Side-chain changes in a minibinder against endoribonuclease YbeY

The target was YbeY from Gammaproteobacteria, an endoribonuclease involved in ribosomal RNA maturation. The site comprised the face of a β-sheet, an adjoining helix and nearby loops. All structures and statements about binding here came from computation, not experiment.

Target sequence: MSIELDIQQAELLSDWSLTNVVQQMLDDLLQQLQAEQTYVCAVCLVDEATSAEMNNQYRHKQGATNILSFPYEAMPGVETNLLGDLIICAEVVLAEASAQNKTLEQHMSHLLVHGVLHLLGYDHVTDEQAEIMEQLEIATLAKAGFPNPYLQIDH

Starting sequence of the 94-residue helical binder: GAEETRAKMRELYEAFGQQERLDKSLAAFDLLTPEQQREVGELVALYNPEVMRRYRAGDGSAPAPFENFMIDLDILLIKLLGQNRKRAREERRR

The predicted pose of the binder on its target:
């Protein structure tokens, strides 16, 4: 069980690339969650204008956002390995990493785990759901050597 | 082919009353290479207008399978047009 990331428009975030460590981290997450097949996921880096347009059109919110997750729902009776799509705004991610004193790799790796969990059907609408999702994120990142993204932000 | 893909795009958009959005998508599709158009055709083939009509909401809102189609198509068109712009920049610099 694994996930194949199809990174699009990578030049918008030229200081970042998908490393073997991050790829293995995501494959281990899918294996831990007992995913039944190899999945494909598009990760499309976009500018602020595109992020804002999609955020408004599909989420009814104003402005650009760091990541939008769009799970793929196949028609009944259609088999597919498409997990869904992640739309990541390069400018927002860079600004957030700087503001939070995170490396770009730390922040992107967290966003990728977060996004993949959303595509797998996890949510954080309730406090219980948020705790479950956050614990999976923390554990997954720790196995790959990344710090807990939630402890360093608390005031 | 390309004409079959255009016809299916029209059918999907018409099924849900979204023809105003169709023109932008078709214009983007027509800027693609034949190989890129085949890739769009493969995506569009995953969606069945008959089945999607059965999910149509009674209040006129777009059903989830149609919204997924629109999102997936937008993402693919962004990708493919981005490839064309990158290629054109590189050719001008040579």
């Amino acid at each position: 069980m694994s996930i194949e990331l199809d990174i699009q428009q990578a030049e918008l975030l030229s200081d970042w690339s998908l490393t073997n460590v991050v790829q293995q981290m995501l494959d281990d997450l899918l294996q831990q969650l007992q995913a039944e097949q190899t999945y494909v996921c598009a990760v499309c880096l976009v500018d602020e204008a595109t992020s804002a347009e999609m955020n408004n059109q599909y989420r009814h919110k104003q402005g650009a956002t760091n990541i939008l997750s769009f799970p793929y729902e196949a028609m009944p009776g259609v088999e597919t390995n498409l997990l869904g799509d992640l739309i990541i705004c390069a400018e927002v991610v860079l600004a957030e990493a700087s503001a939070q004193n995170k490396t770009l790799e730390q922040h992107m790796s967290h966003l990728l785990v977060h996004g993949v969990l959303h595509l797998l059907g996890y949510d954080h609408v309730t406090d219980e759901q948020a705790e479950i999702m956050e614990q999976l994120e923390i554990a997954t990142l720790a196995k790959a050597g990344f710090p807990n993204p939630y402890l360093q932000i608390d005031h | 082919g390309a004409e079959e893909t255009r016809a299916k795009m029209r059918e999907l958009y018409e099924a849900f009353g979204q023809q105003e959005r169709l023109d932008k998508s078709l214009a983007a599709f027509d800027l693609l290479t034949p190989e890129q158009q085949r890739e769009v055709g493969e995506l569009v083939a995953l969606y069945n207008p008959e089945v999607m009509r059965r999910y149509r909401a009674g209040d006129g809102s777009a059903p989830a399978p149609f919204e997924n189609f629109m999102i997936d198509l937008d993402i693919l068109l962004i990708k493919l047009l981005g490839q064309n712009r990158k290629r054109a920049r590189e050719e001008r610099r040579r």

Each candidate was made from, and compared with, the best design so far, called the parent. Residues belong to the binder unless marked as the target's.

Candidate 1 changed P to L at position 65, N to Q at 68 and K to R at 86, all in helix 4. P65 had only grazed target M75, N68 target P71 and E73, and K86 target E11. This variant was predicted to bind far more tightly and became the parent. L65 packed against target M75, Q68 met target Y72 and hydrogen-bonded to the backbone of target E73, and R86 had no lasting contact. L46 and E50 replaced V51 and M52 against target M75, and R85 gained a hydrogen bond to target Q9. Longer side chains and removal of a helical proline may have improved the fit, but no mutation was tested alone.

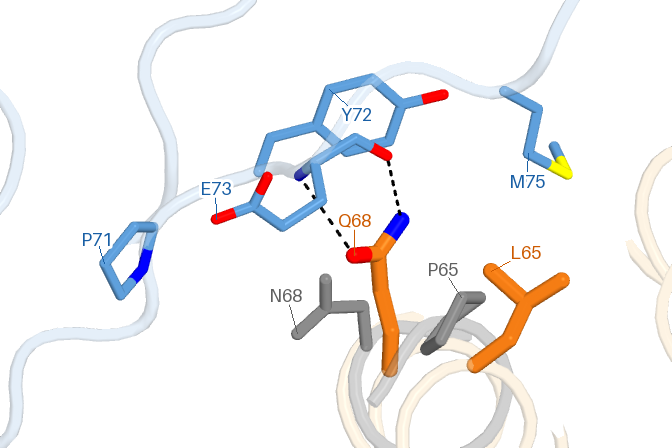
N to Q at 68 and P to L at 65 beside target P71, Y72, E73 and M75, with old side chains gray, new ones orange and target residues blue. Throughout, dashed lines are the polar contacts of just the one model drawn; the description keeps to bonds found in a majority of the models.

Candidate 2 changed E to L at position 50 and D to F at 74. E50 had rested on target M75, and D74 had hydrogen-bonded to target Y58. Binding was likely to be comparable, and the parent was kept. L50 still met target M75, F74 lay against target V46, T50 and M54, and R85 lost its hydrogen bond. New nonpolar packing may have roughly offset the lost polar contacts.

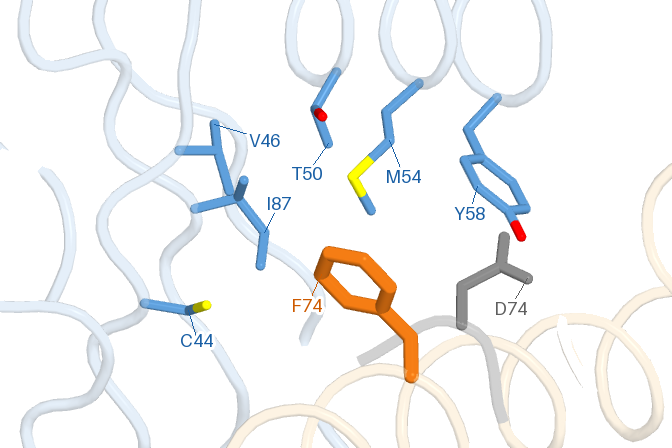
D to F at 74, with target V46, T50, M54 and Y58.

Candidate 3 changed K to F at position 8, in helix 1, where the lysine had no persistent target contact. The variant was expected to show weaker binding and was dropped. F8 made no such contact either, so the interface did not explain the result.

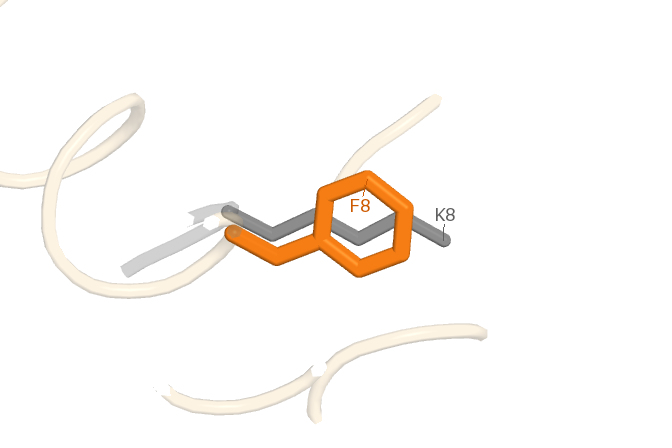
K to F at 8, with no target residue near enough to draw.

Candidate 4 changed R to S at position 21, in helix 2, and D to F at 74. R21 had leaned on target Q57, and D74 had hydrogen-bonded to target Y58. As modelled, the binder now bound more readily, and both mutations were carried forward. S21 only brushed target Q57, while F74 covered target V46, T50 and M54. I71 also gained contact with target D85, and I75 with target A42. The ring plausibly suited this largely nonpolar patch between strand and helix, but it had brought no net gain in candidate 2, so the accompanying mutations probably mattered too.

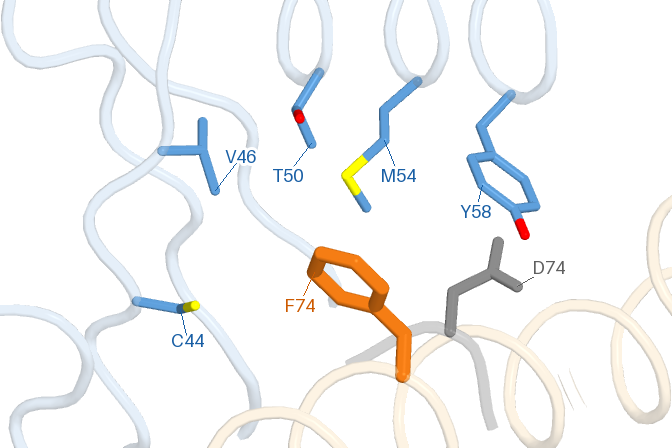
D to F at 74, with target C44, V46, T50, M54 and Y58.

Candidate 5 changed R to H at position 54 and R to Q at 85. R54, in helix 3, had formed a salt bridge with target E73, whereas R85 only skimmed target Q9 and E11. Predicted affinity turned out far lower, and the parent stayed. The variant could not be placed reliably on the target. A shorter, mostly neutral histidine would be unlikely to keep the salt bridge, although either mutation could have contributed.

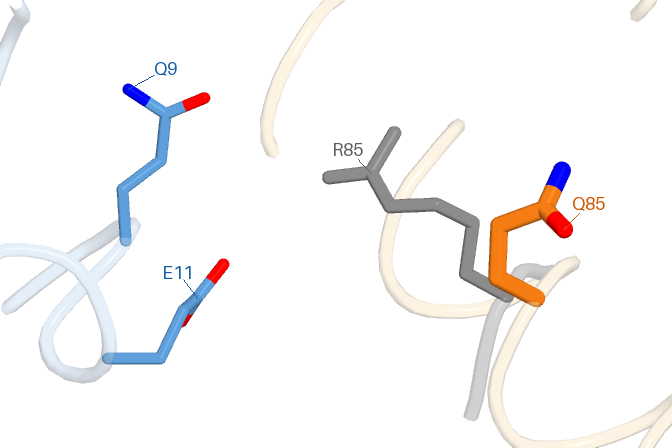
R to Q at 85, overlaid on the parent's pose, with target Q9 and E11.

Candidate 6 changed I to F at position 78, where the isoleucine in helix 4 had sat against target Q9. It was predicted to bind far less tightly and was discarded. F78 reached target C44 and V46 as well as Q9, but I71 lost target D85 and I75 lost target A42. The bulky ring may have levered the helix away from the sheet, gaining contacts at its neighbours' expense.

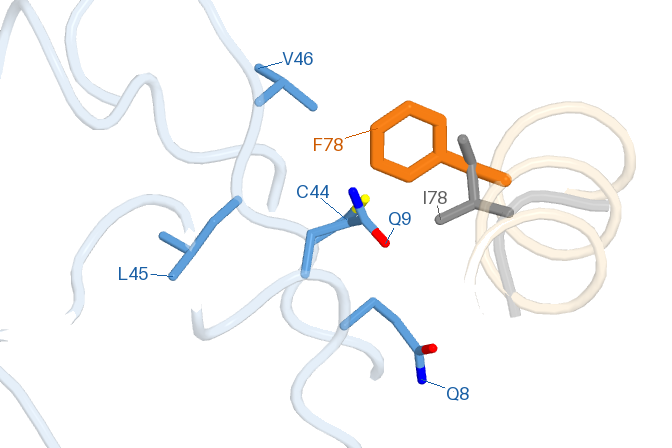
I to F at 78, with target Q8, Q9, C44 and V46.

Candidate 7 changed L to M at position 46 and R to H at 54, both in helix 3. L46 had touched target M75 and V78, and R54 had paired with target E73. Modelling suggested that binding would be far poorer, so neither mutation was kept. M46 preserved the leucine's contacts, but H54 had no stable partner and L65 left target M75. Both candidates carrying H54 had fared badly, which implicated the lost salt bridge without isolating it.

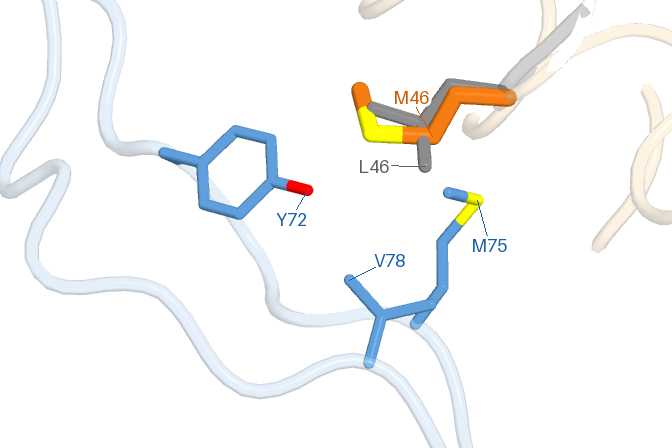
L to M at 46, with target Y72, M75 and V78.

Candidate 8 changed K to N at position 79. This helix 4 lysine had formed a salt bridge with target D6 and lain along target Q8. Much weaker binding was expected, and the parent was retained. No dependable arrangement of the complex emerged. Asparagine presumably lacked both the charge and the reach to engage that strand.

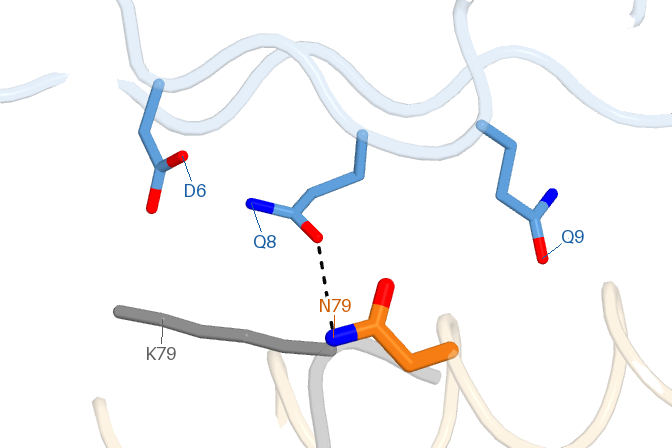
K to N at 79, with target D6, Q8 and Q9.

Candidate 9 changed Q to E at position 18, Q to F at 68 and F to A at 74. Q18, in a loop, had grazed target Q57. Q68 had held target Y72 and E73, and F74 had covered target V46, T50 and M54. The binder was now computed to bind far less readily and was set aside. E18 and A74 made no steady contact, while F68 packed against target F70, P71, Y72 and L82 without the backbone hydrogen bond. R54, L65 and I78 gained contacts, but I71 lost target D85 and K79 its salt bridge. The vacated patch and lost polar bonds may have outweighed the gains.

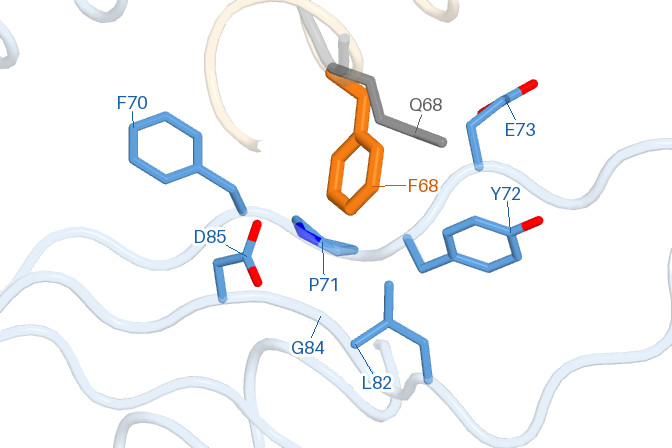
Q to F at 68, with target F70, P71, Y72, E73 and L82.

Candidate 10 changed F to W at position 74, replacing the ring that lay on target V46, T50 and M54. Computed affinity came out lower, and F74 stayed. W74 kept target T50 and M54 but exchanged target V46 for C44. The patch seemed to select for shape, with the larger indole fitting less well than a phenyl ring.

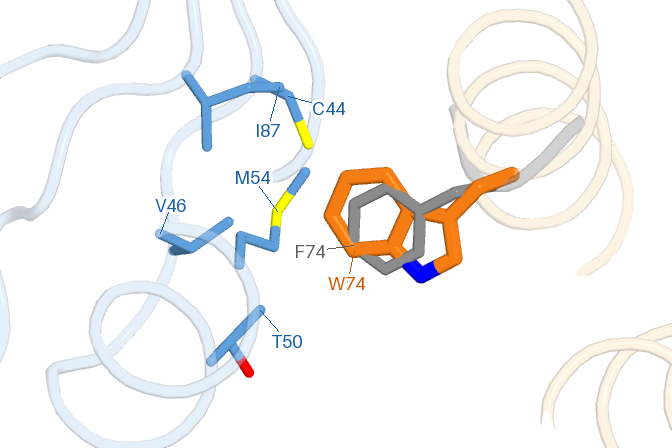
F to W at 74, with target C44, V46, T50 and M54.

Candidate 11 changed F to S at position 74, I to M at 75 and K to R at 79. F74 had occupied the patch around target M54, I75 had contacted target A42, D85 and I87, and K79 had engaged target D6 and Q8. The variant was predicted to bind far less tightly and was not adopted. Its position on the target was uncertain, leaving no contacts to interpret. Altering three sheet-facing residues together probably unseated helix 4, but their effects could not be separated.

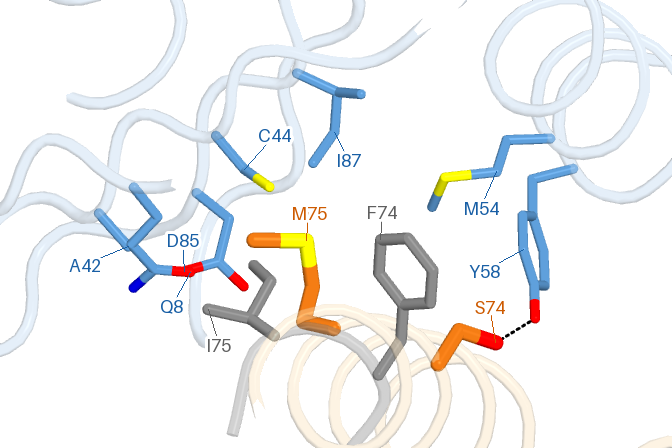
I to M at 75 and F to S at 74, with target A42, M54, D85 and I87.

Candidate 12 changed E to F at position 50 and R to D at 85. E50 had rested against target M75 and P76, and R85 had lightly touched target Q9 and E11. Binding was expected to be comparable, so the parent stood. F50 added contact with target V78, and D85 of the binder found no regular partner. Both positions appeared tolerant, unless opposing effects cancelled.

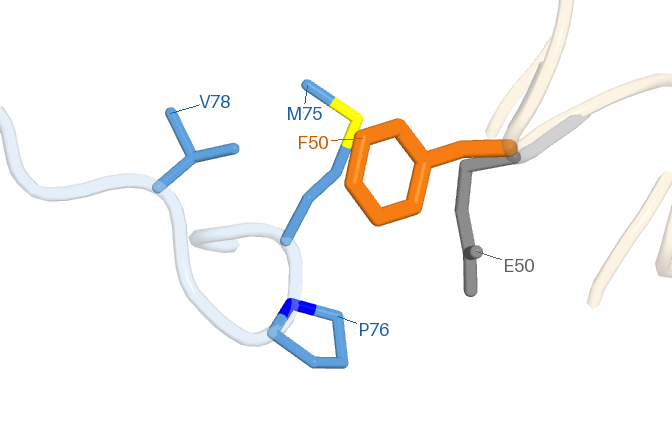
E to F at 50, with target M75, P76 and V78.

Candidate 13 changed Y to H at position 47, R to F at 54 and F to M at 74. Y47 had packed against target M75, R54 had paired with target E73, and F74 had covered target V46, T50 and M54. The prediction was for much weaker binding, and the variant was dropped. No trustworthy bound structure was obtained. Phenylalanine could not have kept the salt bridge, and altered packing at 47 and 74 may have added to the cost.

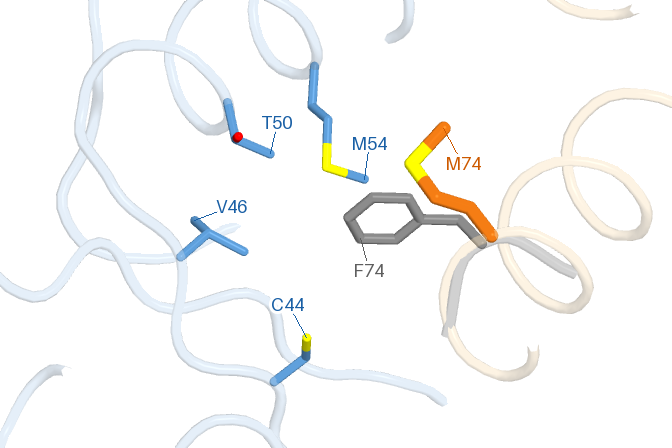
F to M at 74, overlaid on the parent's pose, with target C44, V46, T50 and M54.

Candidate 14 changed D to R at position 72, in helix 4, where the aspartate had sat near another carboxylate, target D85. As modelled, the binder now bound far more readily, and it became the parent. R72 formed a salt bridge with target D85 and packed against both it and target L82. This mutation alone accounted for the gain, most likely by turning repulsion into attraction while its long side chain added packing.

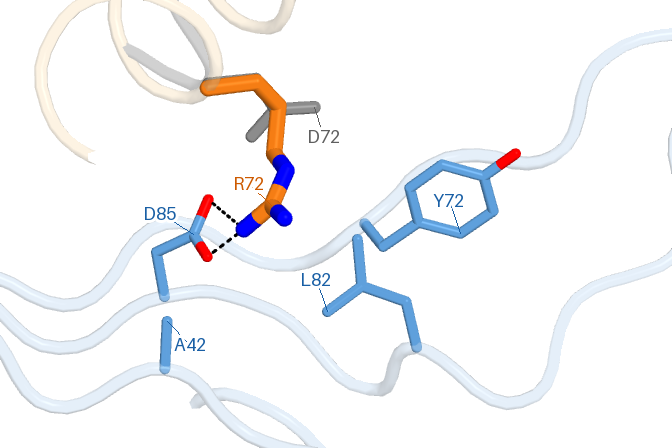
D to R at 72, with target A42, Y72, L82 and D85.

Candidate 15 changed L to F at position 65, E to K at 67 and F to I at 74. L65 had touched target M75, E67 had met target Y58 and formed a salt bridge with target R59, and F74 had filled the patch around target M54. Predicted affinity turned out lower, and the parent remained. F65 contacted target E73 and M75. K67 lay on target Y58 and F70 but brought positive charge near target R59, and I74 only grazed target M54 and Y58. L46, I71 and I75 lost some packing, while I78 gained target C44. Repulsion and an underfilled patch were both plausible causes.

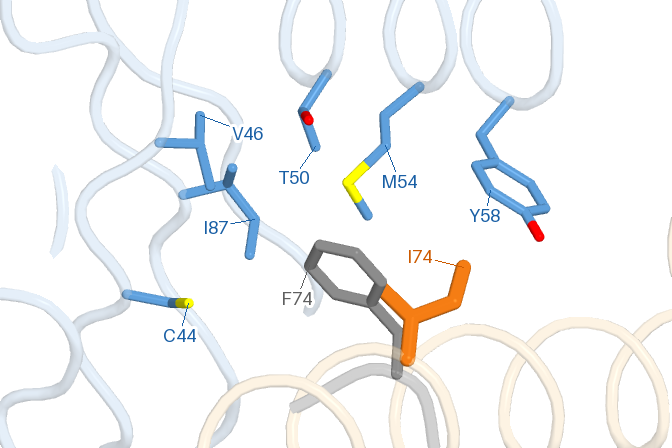
F to I at 74, with target V46, T50, M54 and Y58.

Candidate 16 changed Q to R at position 68 and I to V at 75. Q68 had engaged target Y72 and the backbone of target E73, and I75 had sat on target A42, D85 and I87. The variant was predicted to bind about as tightly as the parent, which was kept. R68 packed against target F70 and P71 and hydrogen-bonded to the latter's backbone. V75 scarcely reached the sheet, but L65 gained target E73 and I78 target C44. These new contacts may have compensated for the shorter valine.

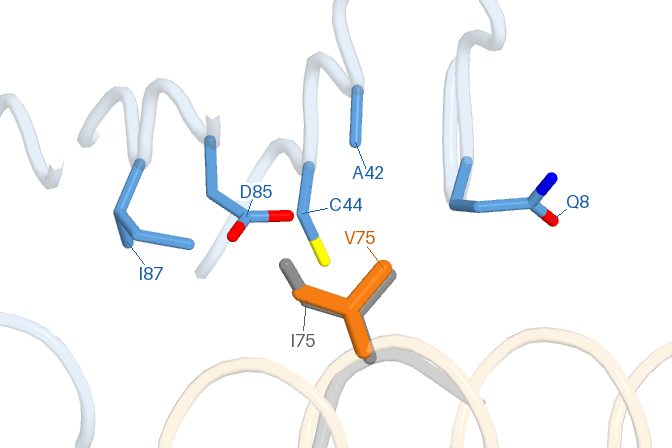
I to V at 75, with target A42, C44, D85 and I87.

The best design overall was candidate 14, predicted to bind far better than the start and with a confidently modelled interface. It carried the new residues S21, L65, Q68, R72, F74 and R86.

Final sequence: GAEETRAKMRELYEAFGQQESLDKSLAAFDLLTPEQQREVGELVALYNPEVMRRYRAGDGSAPALFEQFMIRLFILLIKLLGQNRRRAREERRR

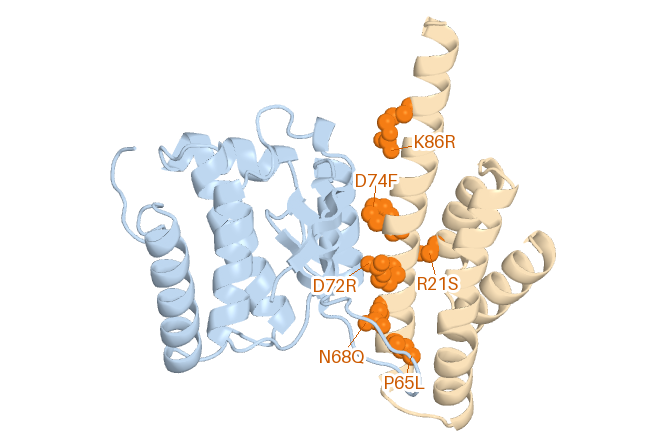
The final complex, with the target pale blue, the binder pale orange and side chains that differ from the start as orange spheres.

Overall, the predictions favored an interface carried by helix 4. The clearest preference was for arginine at 72, opposite target D85. Lysine at 79 was strongly preferred to asparagine, although in the final model it lay along target Q8 without its earlier salt bridge. Nearby, the favored design placed moderately sized hydrophobic residues across the target's sheet and helix: M70, I71, F74, I75 and I78. Around target M75 it gathered L46, Y47 and L65, with a long hydrogen-bond donor at 68 reaching the same loop's backbone. Combined mutations suggested, less firmly, keeping R54 for target E73 and E67 for target R59, while positions 50 and 85 seemed permissive. The predictions disfavored like charges facing each other, removal of salt-bridging side chains, phenylalanine at 78 and tryptophan at 74. Smaller replacements for F74 also fared poorly, though only ever alongside other mutations.